# Mutating an antibody against ribosomal protein uL23

The target is large ribosomal subunit protein uL23 from Gammaproteobacteria.

Target sequence: MKTELYSIIKSPYLTEKVSSLMGESNQYAFKVDINATKLQVKKAIEGYFSVDVEDVNIIKVKGKTKRSRYRIRKKSDWKKAYVKLADGQSIEVTSE

Starting antibody Fv, with each chain numbered sequentially: VH: EVQLVESGGGLVQPGGSLRLSCAASGFTFRYYKMHWVRQAPGKGLEWVGLIIVMFRYIIYDPKFQDRATISADNSKNTAYLQMNSLRAEDTAVYYCARGEGFYIDYWGQGTLVTVSS VL: DIQMTQSPSSLSASVGDRVTITCRASRDIYDNLNWYQQKPGKAPKVLIYYADNLAEGVPSRFSGSGSGTDYTLTISSLQPEDFATYYCLQDRRNPATFGQGTKVEIK

Folding the sequences together gives this model.
């Protein structure tokens, strides 16, 4: 079975809310593929980081309107995944 | 087709440094883990560390952590291993390898590092 | 760190023999156990991933089994090209760790 697991996770997602969740409940947030399922995200994170994922919650986020010099654009929709790790496990996630 | 080509090996004096390169092609580099594994002559495989390219997330075997630096340049599809304070026991063939989530699926041919006076 | 203990460290066998190599992890690795073949002067090549999945292009005489802490690589009928050193690797927890290797030699 060849899976496209390496294309499911797009980037880390860090906001002030996410940082609080990491400290309180061992949860991490990622931008994921628009077609990603919970199972795909779970497998991708476990494969990437060699951790145990207890839970995945996926939220579809509507694209925002962005103004450029000469036109208005709407950004595409995207998905955000919150991933909870087993107790005693962590991922050191940095924004780039 | 997937290709991994290591370079930068050679003869180095004890206490010296080397920077190894792993040029990758045939796949989307940022989506993969890049491992470094070494093998001393006549010995087994020894894991040095990895980088998850997308996150610049780097893990080392603790025995190398204070003198090894792993990095990657996604614009050049290249991973790097910098080794400092080299000793005779660091003489080995150094492999880079691609990690596909659950396992290492492709290996380079390796580059020999010899640490000798 | 998870320690991987591979046995035997070497074996001698004849073409056609059934060969088994075992790998024991110091704790449960939940089937995240891979097997590699290495011939002298060559890079390793994946044979089995995730305990029992045969990698593409690998002959069906190779198979993997096991769970928990105990895993086995089996070669059902040894061929001349199978004389090599075999390694297991766990990638359940960082740092990833190899077994010590098993050299399979012609009797």
């Amino acid at each position: 079975m060849k899976t496209e697991l390496y294309s499911i996770i797009k980037s880390p997602y860090l906001t002030e809310k996410v940082s609080s969740l990491m400290g309180e409940s061992n949860q991490y947030a990622f931008k994921v593929d628009i077609n990603a399922t919970k199972l795909q995200v779970k497998k991708a994170i476990e494969g990437y980081f060699s951790v145990d994922v207890e839970d995945v919650n996926i939220i579809k986020v509507k694209g925002k309107t962005k103004r450029s010099r000469y036109r208005i654009r709407k950004k595409s929709d995207w998905k955000k995944a919150y991933v909870k790790l087993a107790d005693g496990q962590s991922i050191e996630v940095t924004s780039e | 087709e997937v290709q991994l080509v290591e370079s930068g090996g050679g003869l180095v004096q004890p206490g010296g440094s080397l920077r190894l390169s792993c040029a990758a092609s045939g796949f989307t580099f940022r989506y993969y883990k890049m491992h470094w594994v070494r093998q001393a002559p006549g010995k087994g495989l020894e894991w040095v560390g990895l980088i998850i390219v997308m996150f610049r997330y780097i893990i080392y075997d603790p025995k190398f952590q204070d003198r090894a630096t792993i990095s990657a340049d996604n614009s050049k599809n290249t991973a790097y291993l910098q080794m400092n304070s080299l000793r005779a026991e660091d003489t080995a063939v150094y492999y880079c390898a691609r990690g596909e989530g659950f396992y290492i699926d492709y290996w380079g041919q390796g580059t020999l590092v010899t640490v000798s006076s | 760190d998870i320690q991987m203990t591979q046995s035997p460290s070497s074996l001698s066998a004849s073409v056609g023999d059934r060969v088994t190599i075992t790998c024991r992890a110091s704790r449960d690795i939940y089937d995240n156990l891979n097997w590699y073949q290495q011939k002298p002067g060559k890079a390793p090549k994946v044979l089995i991933y995730y305990a029992d999945n045969l990698a593409e292009g690998v002959p069906s005489r190779f198979s993997g089994s096991g769970s928990g802490t105990d895993y086995t690589l089996t070669i059902s009928s040894l061929q001349p090209e199978d004389f090599a050193t075999y390694y297991c690797l766990q990638d359940r927890r960082n740092p990833a760790t190899f077994g010590q290797g098993t050299k399979v030699e012609i009797k």

All structures and binding effects described here are computed predictions, not measurements.

## Round 1: heavy tyrosine 57 to phenylalanine

Heavy Tyr57, in CDR-H2, packs against target Phe49, Ile91 and Glu92. Swap in phenylalanine and the antibody ends up a weaker predicted binder. The variant cannot be placed reliably on the target. Only a hydroxyl is removed, and the contacts do not explain the loss.

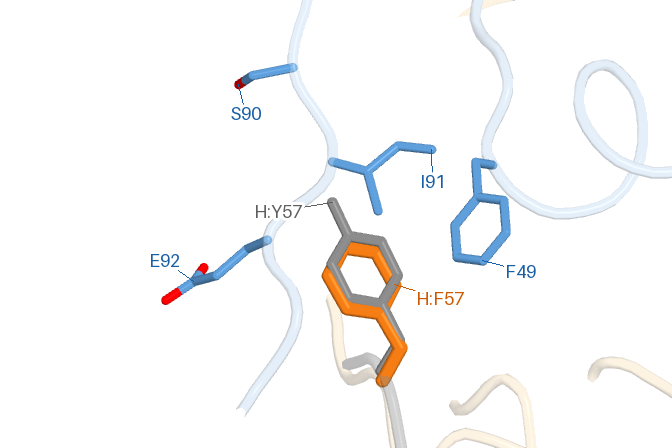
Heavy tyrosine 57 to phenylalanine near target Phe49, Ile91 and Glu92, with the old side chain gray, the new one orange and target residues blue. Here and below, any dashes link polar atoms that lie close in one sampled model; only those that persist from model to model count as bonds in the text.

## Round 2: light arginine 93 to aspartate

Light Arg93, in CDR-L3, forms a salt bridge with target Asp52. According to the model, aspartate here leaves binding essentially unaffected, and the working design stays as it is.

The aspartate makes no lasting target contact. Elsewhere, heavy Gly101 gains a backbone hydrogen bond to target Tyr6, and heavy Phe102 leaves target Leu5. The bridge may be dispensable because light Arg92 also pairs with target Asp52.

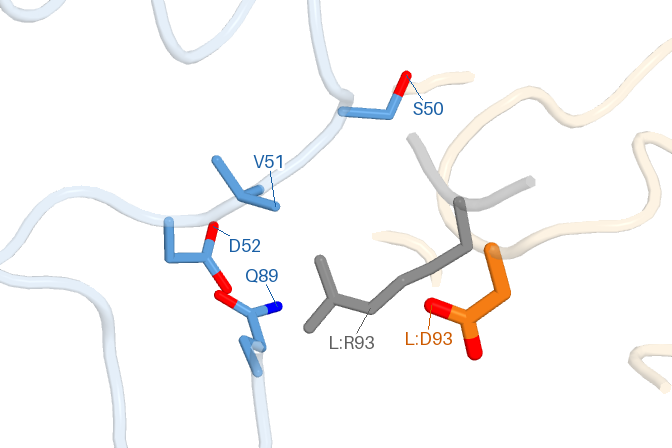
Light arginine 93 to aspartate near target Ser50, Val51 and Asp52.

## Round 3: light arginine 92 to leucine

Light Arg92 makes the neighboring salt bridge to target Asp52. For leucine, the predicted verdict is unfavorable, and no dependable bound arrangement emerges. Leucine offers a carboxylate neither charge nor a hydrogen bond, which suggests that this design relies more on light Arg92 than on light Arg93.

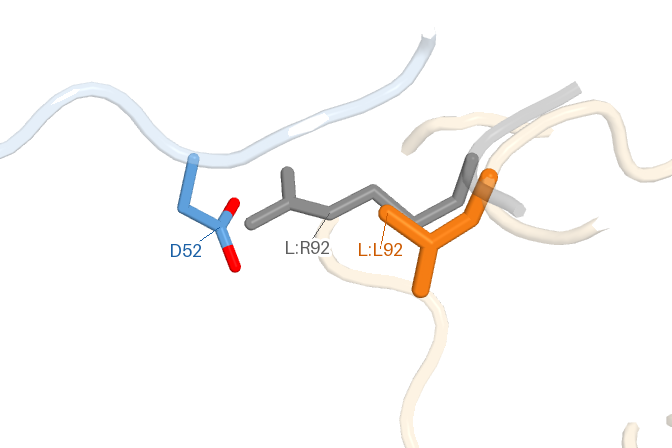
Light arginine 92 to leucine, overlaid on the earlier design's pose beside target Asp52.

## Round 4: heavy phenylalanine 55 to alanine

Heavy Phe55, in CDR-H2, rests against target Ser11, Pro12, Phe30, Tyr48 and Phe49. Alanine leaves the antibody a weaker predicted binder, with an uncertain position on the target. A methyl group probably cannot cover the largely hydrophobic patch that the ring occupies.

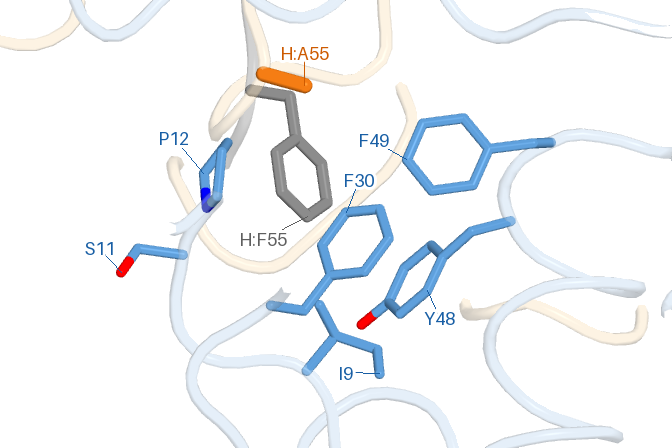
Heavy phenylalanine 55 to alanine among target Pro12, Phe30, Tyr48 and Phe49.

## Round 5: heavy phenylalanine 102 to histidine

Heavy Phe102, in CDR-H3, packs against target Leu5 and Lys43. Relative to the working design, histidine greatly strengthens the predicted association, and the mutation is kept.

Heavy His102 hydrogen-bonds to the backbone of target Glu46 and lies against target Gly47, both helical residues. Heavy Phe55 also gains a backbone hydrogen bond to target Thr94. Histidine likely suits this site because its ring can both pack and satisfy an exposed polar backbone group.

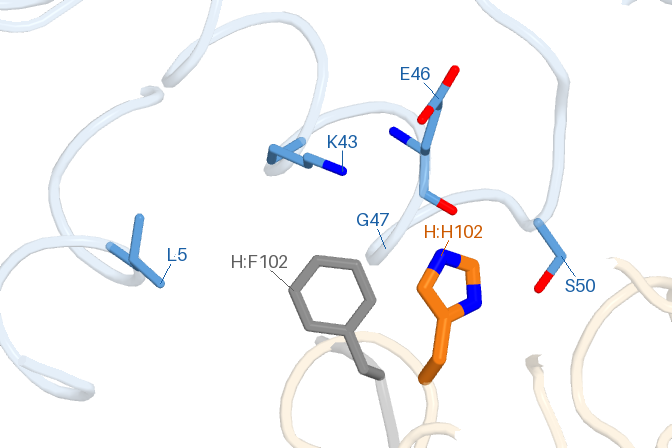
Heavy phenylalanine 102 to histidine near target Leu5, Lys43, Glu46 and Gly47.

## Round 6: light arginine 92 to tyrosine

Light Arg92 still pairs with target Asp52. Put tyrosine there and the antibody is expected to bind more weakly, so arginine stays.

The ring only grazes target Ser50 and Asp52. Heavy Tyr57 gains a hydrogen bond to the target Glu92 backbone, but those from heavy Phe55 to target Thr94 and light Asp91 to target Ser50 disappear. The cost probably comes from losing the salt bridge with little nearby to compensate.

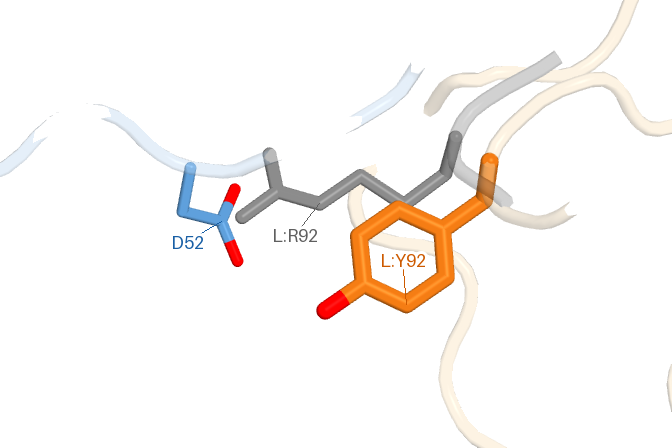
Light arginine 92 to tyrosine beside target Asp52.

## Round 7: heavy tyrosine 31 to arginine

Heavy Tyr31, in CDR-H1, packs against target Ser7 and makes a backbone hydrogen bond to target Tyr48. According to the model, arginine increases binding, and it joins the working design.

The backbone bond survives, although the new positive charge sits near target Lys10. Heavy Met54 shifts from target Ile9 to Tyr48, heavy Phe55 bonds backbone to backbone with target Thr94, and heavy Arg56 packs against target Ser95. Heavy Arg30 loses its bond to target Lys10, and heavy Ile52 leaves target Phe49. Since like charges repel, the benefit more plausibly comes from this wider resettling.

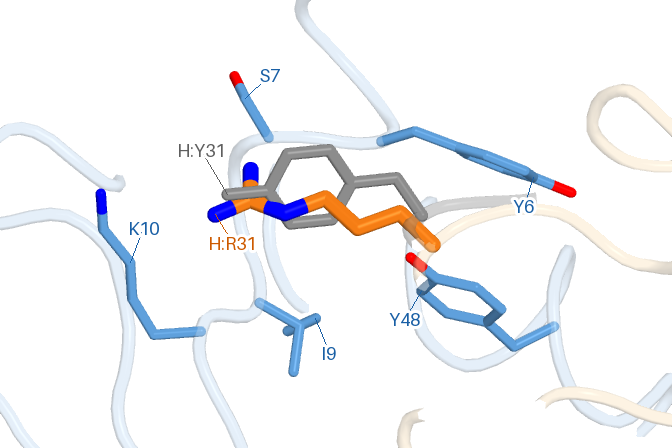
Heavy tyrosine 31 to arginine near target Tyr6, Ser7, Lys10 and Tyr48.

## Round 8: light tyrosine 30 to arginine, asparagine 32 to leucine and alanine 55 to glutamate

Light Tyr30 and Asn32 lie in CDR-L1 and light Ala55 in CDR-L2, and none touches the target consistently. For the three mutations together, the predicted verdict is favorable, and all are carried forward.

Light Arg30 forms a salt bridge with target Asp52, and light Glu55 forms one with target Lys2, while light Leu32 makes no persistent contact. Light Tyr49 now packs against target Lys2, and light Asn94 hydrogen-bonds to the target Phe49 backbone. Charge complementarity is a plausible explanation, but no single mutation can be credited.

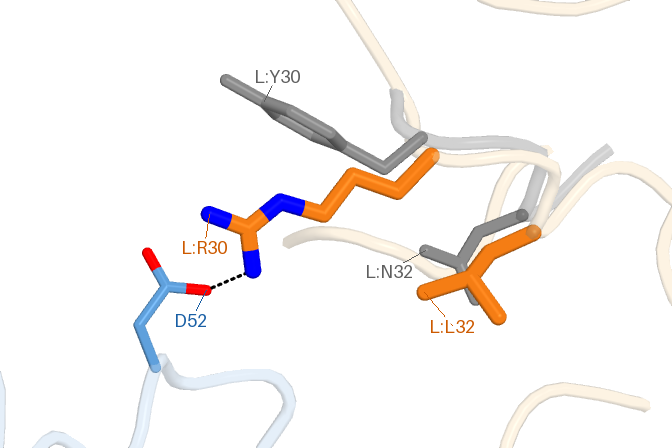
Light tyrosine 30 to arginine and asparagine 32 to leucine, with target Asp52.

## Round 9: heavy tyrosine 32 to phenylalanine, tyrosine 57 to leucine and glutamate 100 to lysine

Heavy Tyr32 packs against target Tyr6, heavy Tyr57 against target Phe49 and Ile91, and heavy Glu100 brushes target Lys2, Thr3 and Tyr6. The combination leaves the antibody a weaker predicted binder and is dropped.

Heavy Phe32 and Lys100 both pack against target Tyr6, but the lysine also approaches the like charge of target Lys2. Heavy Leu57 keeps target Phe49 and loses Ile91, and nearby CDR-H2 contacts rearrange. Repulsion, reduced packing or both could be responsible.

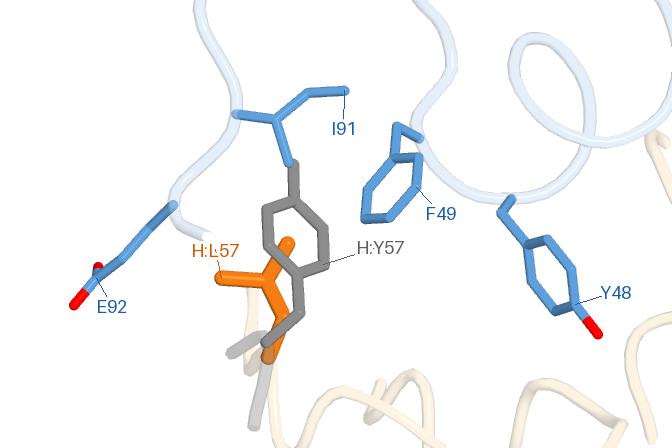
Heavy tyrosine 57 to leucine near target Tyr48, Phe49, Ile91 and Glu92.

## Round 10: heavy tyrosine 57 to phenylalanine

Heavy Tyr57 lies against target Phe49 and Ile91. Relative to the working design, phenylalanine hardly alters the predicted association, and tyrosine stays.

Both contacts persist, so the ring appears sufficient here. The same mutation was unfavorable in round 1; perhaps the contacts gained since then make the interface more forgiving.

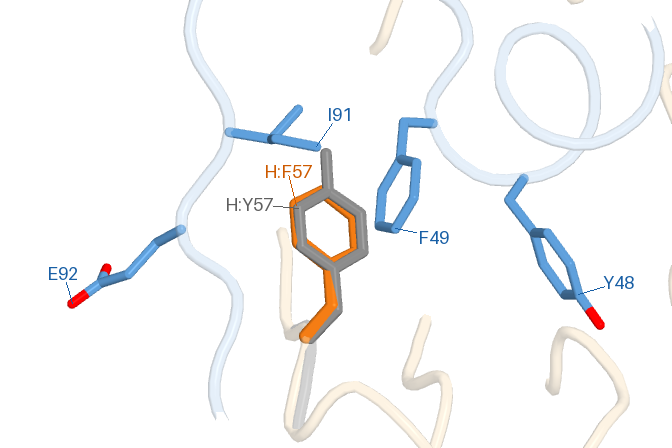
Heavy tyrosine 57 to phenylalanine beside target Phe49 and Ile91.

## Round 11: light arginine 92 to tyrosine

Light Arg92 now shares target Asp52 with light Arg30 and Arg93. Swap in tyrosine and the antibody is predicted to bind much like the working design, which keeps its arginine.

This time the tyrosine hydrogen-bonds to target Asp52, though light Asp91 loses its backbone bond to target Ser50 and light Asn94 its bond to target Phe49. The tyrosine's bond and the added light Arg30 may cushion the loss seen in round 6.

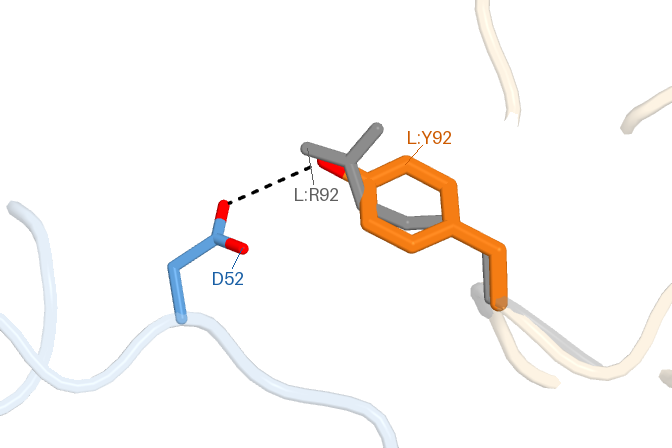
Light arginine 92 to tyrosine, with target Asp52.

## Round 12: heavy glutamate 100 to asparagine

Heavy Glu100, in CDR-H3, skims target Lys2, Thr3 and Tyr6. According to the model, asparagine leaves binding about the same, and it is not adopted. It makes similarly faint contact with target Lys2, Thr3 and Leu5, suggesting that the negative charge contributes little.

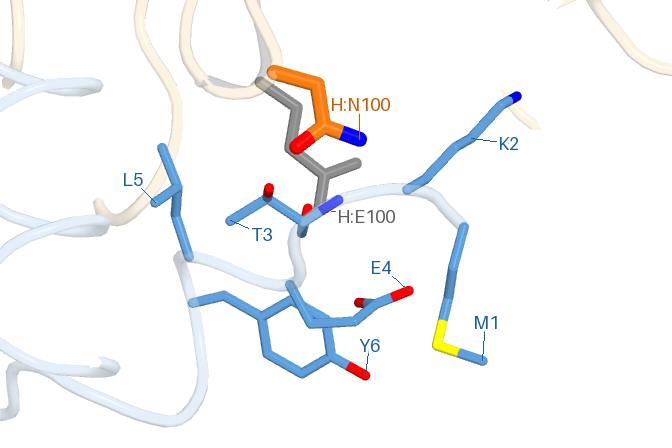
Heavy glutamate 100 to asparagine near target Lys2, Thr3, Leu5 and Tyr6.

## Round 13: heavy tyrosine 32 to leucine

Heavy Tyr32, in CDR-H1, rests against target Tyr6. For leucine, the predicted verdict is neutral, and tyrosine remains. Leucine scarcely reaches target Tyr6, while heavy Glu100 gains a hydrogen bond to the target Leu5 backbone. Either the aromatic contact matters little or the new bond offsets it.

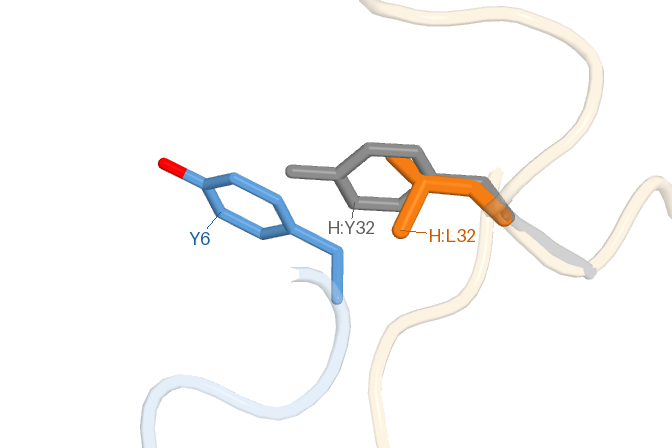
Heavy tyrosine 32 to leucine beside target Tyr6.

## Round 14: heavy tyrosine 32 to arginine

The same heavy Tyr32, packed against target Tyr6, now becomes arginine. This leaves the antibody an equally good predicted binder, and the working design is unchanged. Arginine also packs against target Tyr6, while heavy Arg30 stops packing against target Glu96. The position seems to tolerate quite different side chains.

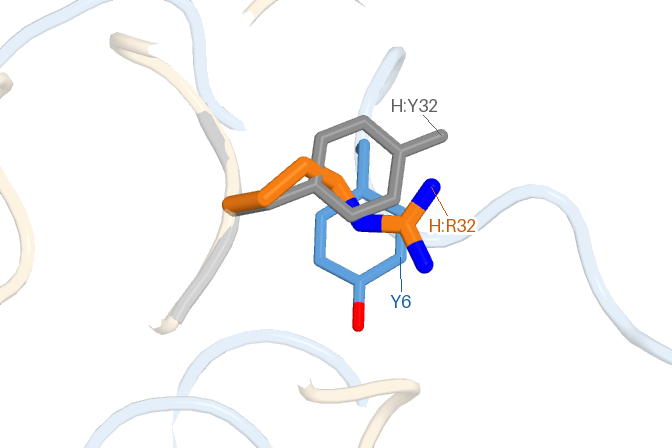
Heavy tyrosine 32 to arginine beside target Tyr6.

## Round 15: heavy tyrosine 57 to glycine

Heavy Tyr57 covers target Phe49 and Ile91. Relative to the working design, glycine weakens the predicted association and is not kept.

Glycine makes only glancing contact with target Glu92. Heavy Ile52 and Met54 pick up target Phe49 and Ile9, respectively, but heavy Met54, Phe55 and Arg56 lose target Tyr48, Val93 and Ser95, in that order. Removing the ring probably sacrifices hydrophobic packing and loosens the loop.

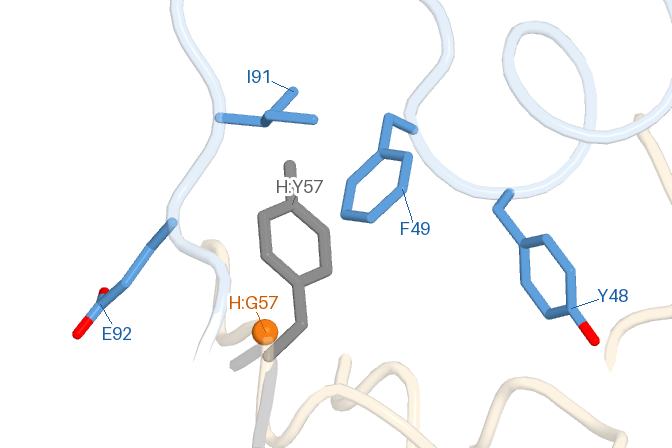
Heavy tyrosine 57 to glycine near target Phe49, Ile91 and Glu92.

## Round 16: heavy tyrosine 103 to tryptophan

Heavy Tyr103, in CDR-H3, packs against target Lys2 and hydrogen-bonds to it. Swap in tryptophan and the antibody is expected to bind about as well as before, so tyrosine stays. The packing survives without the hydrogen bond, suggesting that an aromatic face is enough.

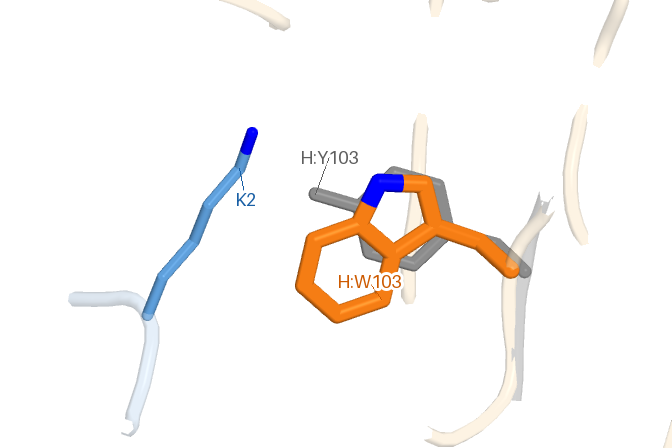
Heavy tyrosine 103 to tryptophan beside target Lys2.

## The best design and what uL23 asks of a binder

The best design comes from round 8 and is predicted to bind far better than the start, with a confidently modelled interface. It carries heavy Arg31 and His102 and light Arg30, Leu32 and Glu55.

Final sequences: VH: EVQLVESGGGLVQPGGSLRLSCAASGFTFRRYKMHWVRQAPGKGLEWVGLIIVMFRYIIYDPKFQDRATISADNSKNTAYLQMNSLRAEDTAVYYCARGEGHYIDYWGQGTLVTVSS VL: DIQMTQSPSSLSASVGDRVTITCRASRDIRDLLNWYQQKPGKAPKVLIYYADNLEEGVPSRFSGSGSGTDYTLTISSLQPEDFATYYCLQDRRNPATFGQGTKVEIK

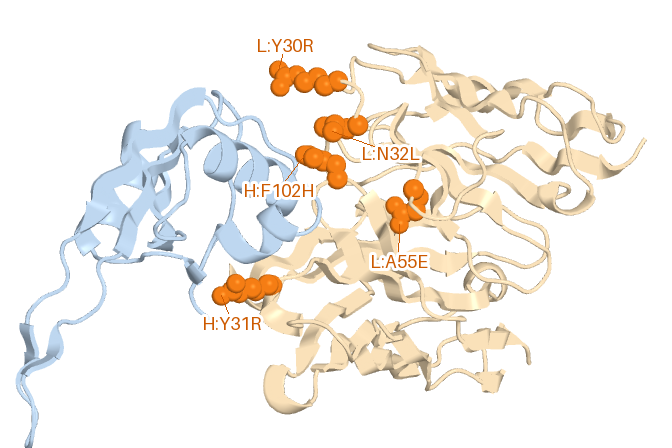
The final complex, with the target pale blue, the antibody pale orange and side chains that differ from the start as orange spheres.

The predictions favor aromatic rings on the target's hydrophobic surface: heavy Phe55 against target Pro12, Phe30, Tyr48 and Phe49, and heavy Tyr57 against target Phe49 and Ile91. They also favor a polar ring, heavy His102, at the backbone of target Glu46 and Gly47, the site of the largest gain. Heavy Arg31 is preferred to tyrosine, though perhaps indirectly.

Around these contacts, the modelled preference is for complementary charge, with arginines at light 30 and 92 facing target Asp52 and glutamate at light 55 facing target Lys2. The evidence for light 30 and 55 comes only from a combined mutation. Heavy 32, 100 and 103 and light 93 tolerate the single substitutions tried.

The predictions argue against stripping the rings from heavy 55 or 57, and against replacing light Arg92 when target Asp52 has little other support. Lysine at heavy 100, near target Lys2, is also suspect, although it was never tested alone.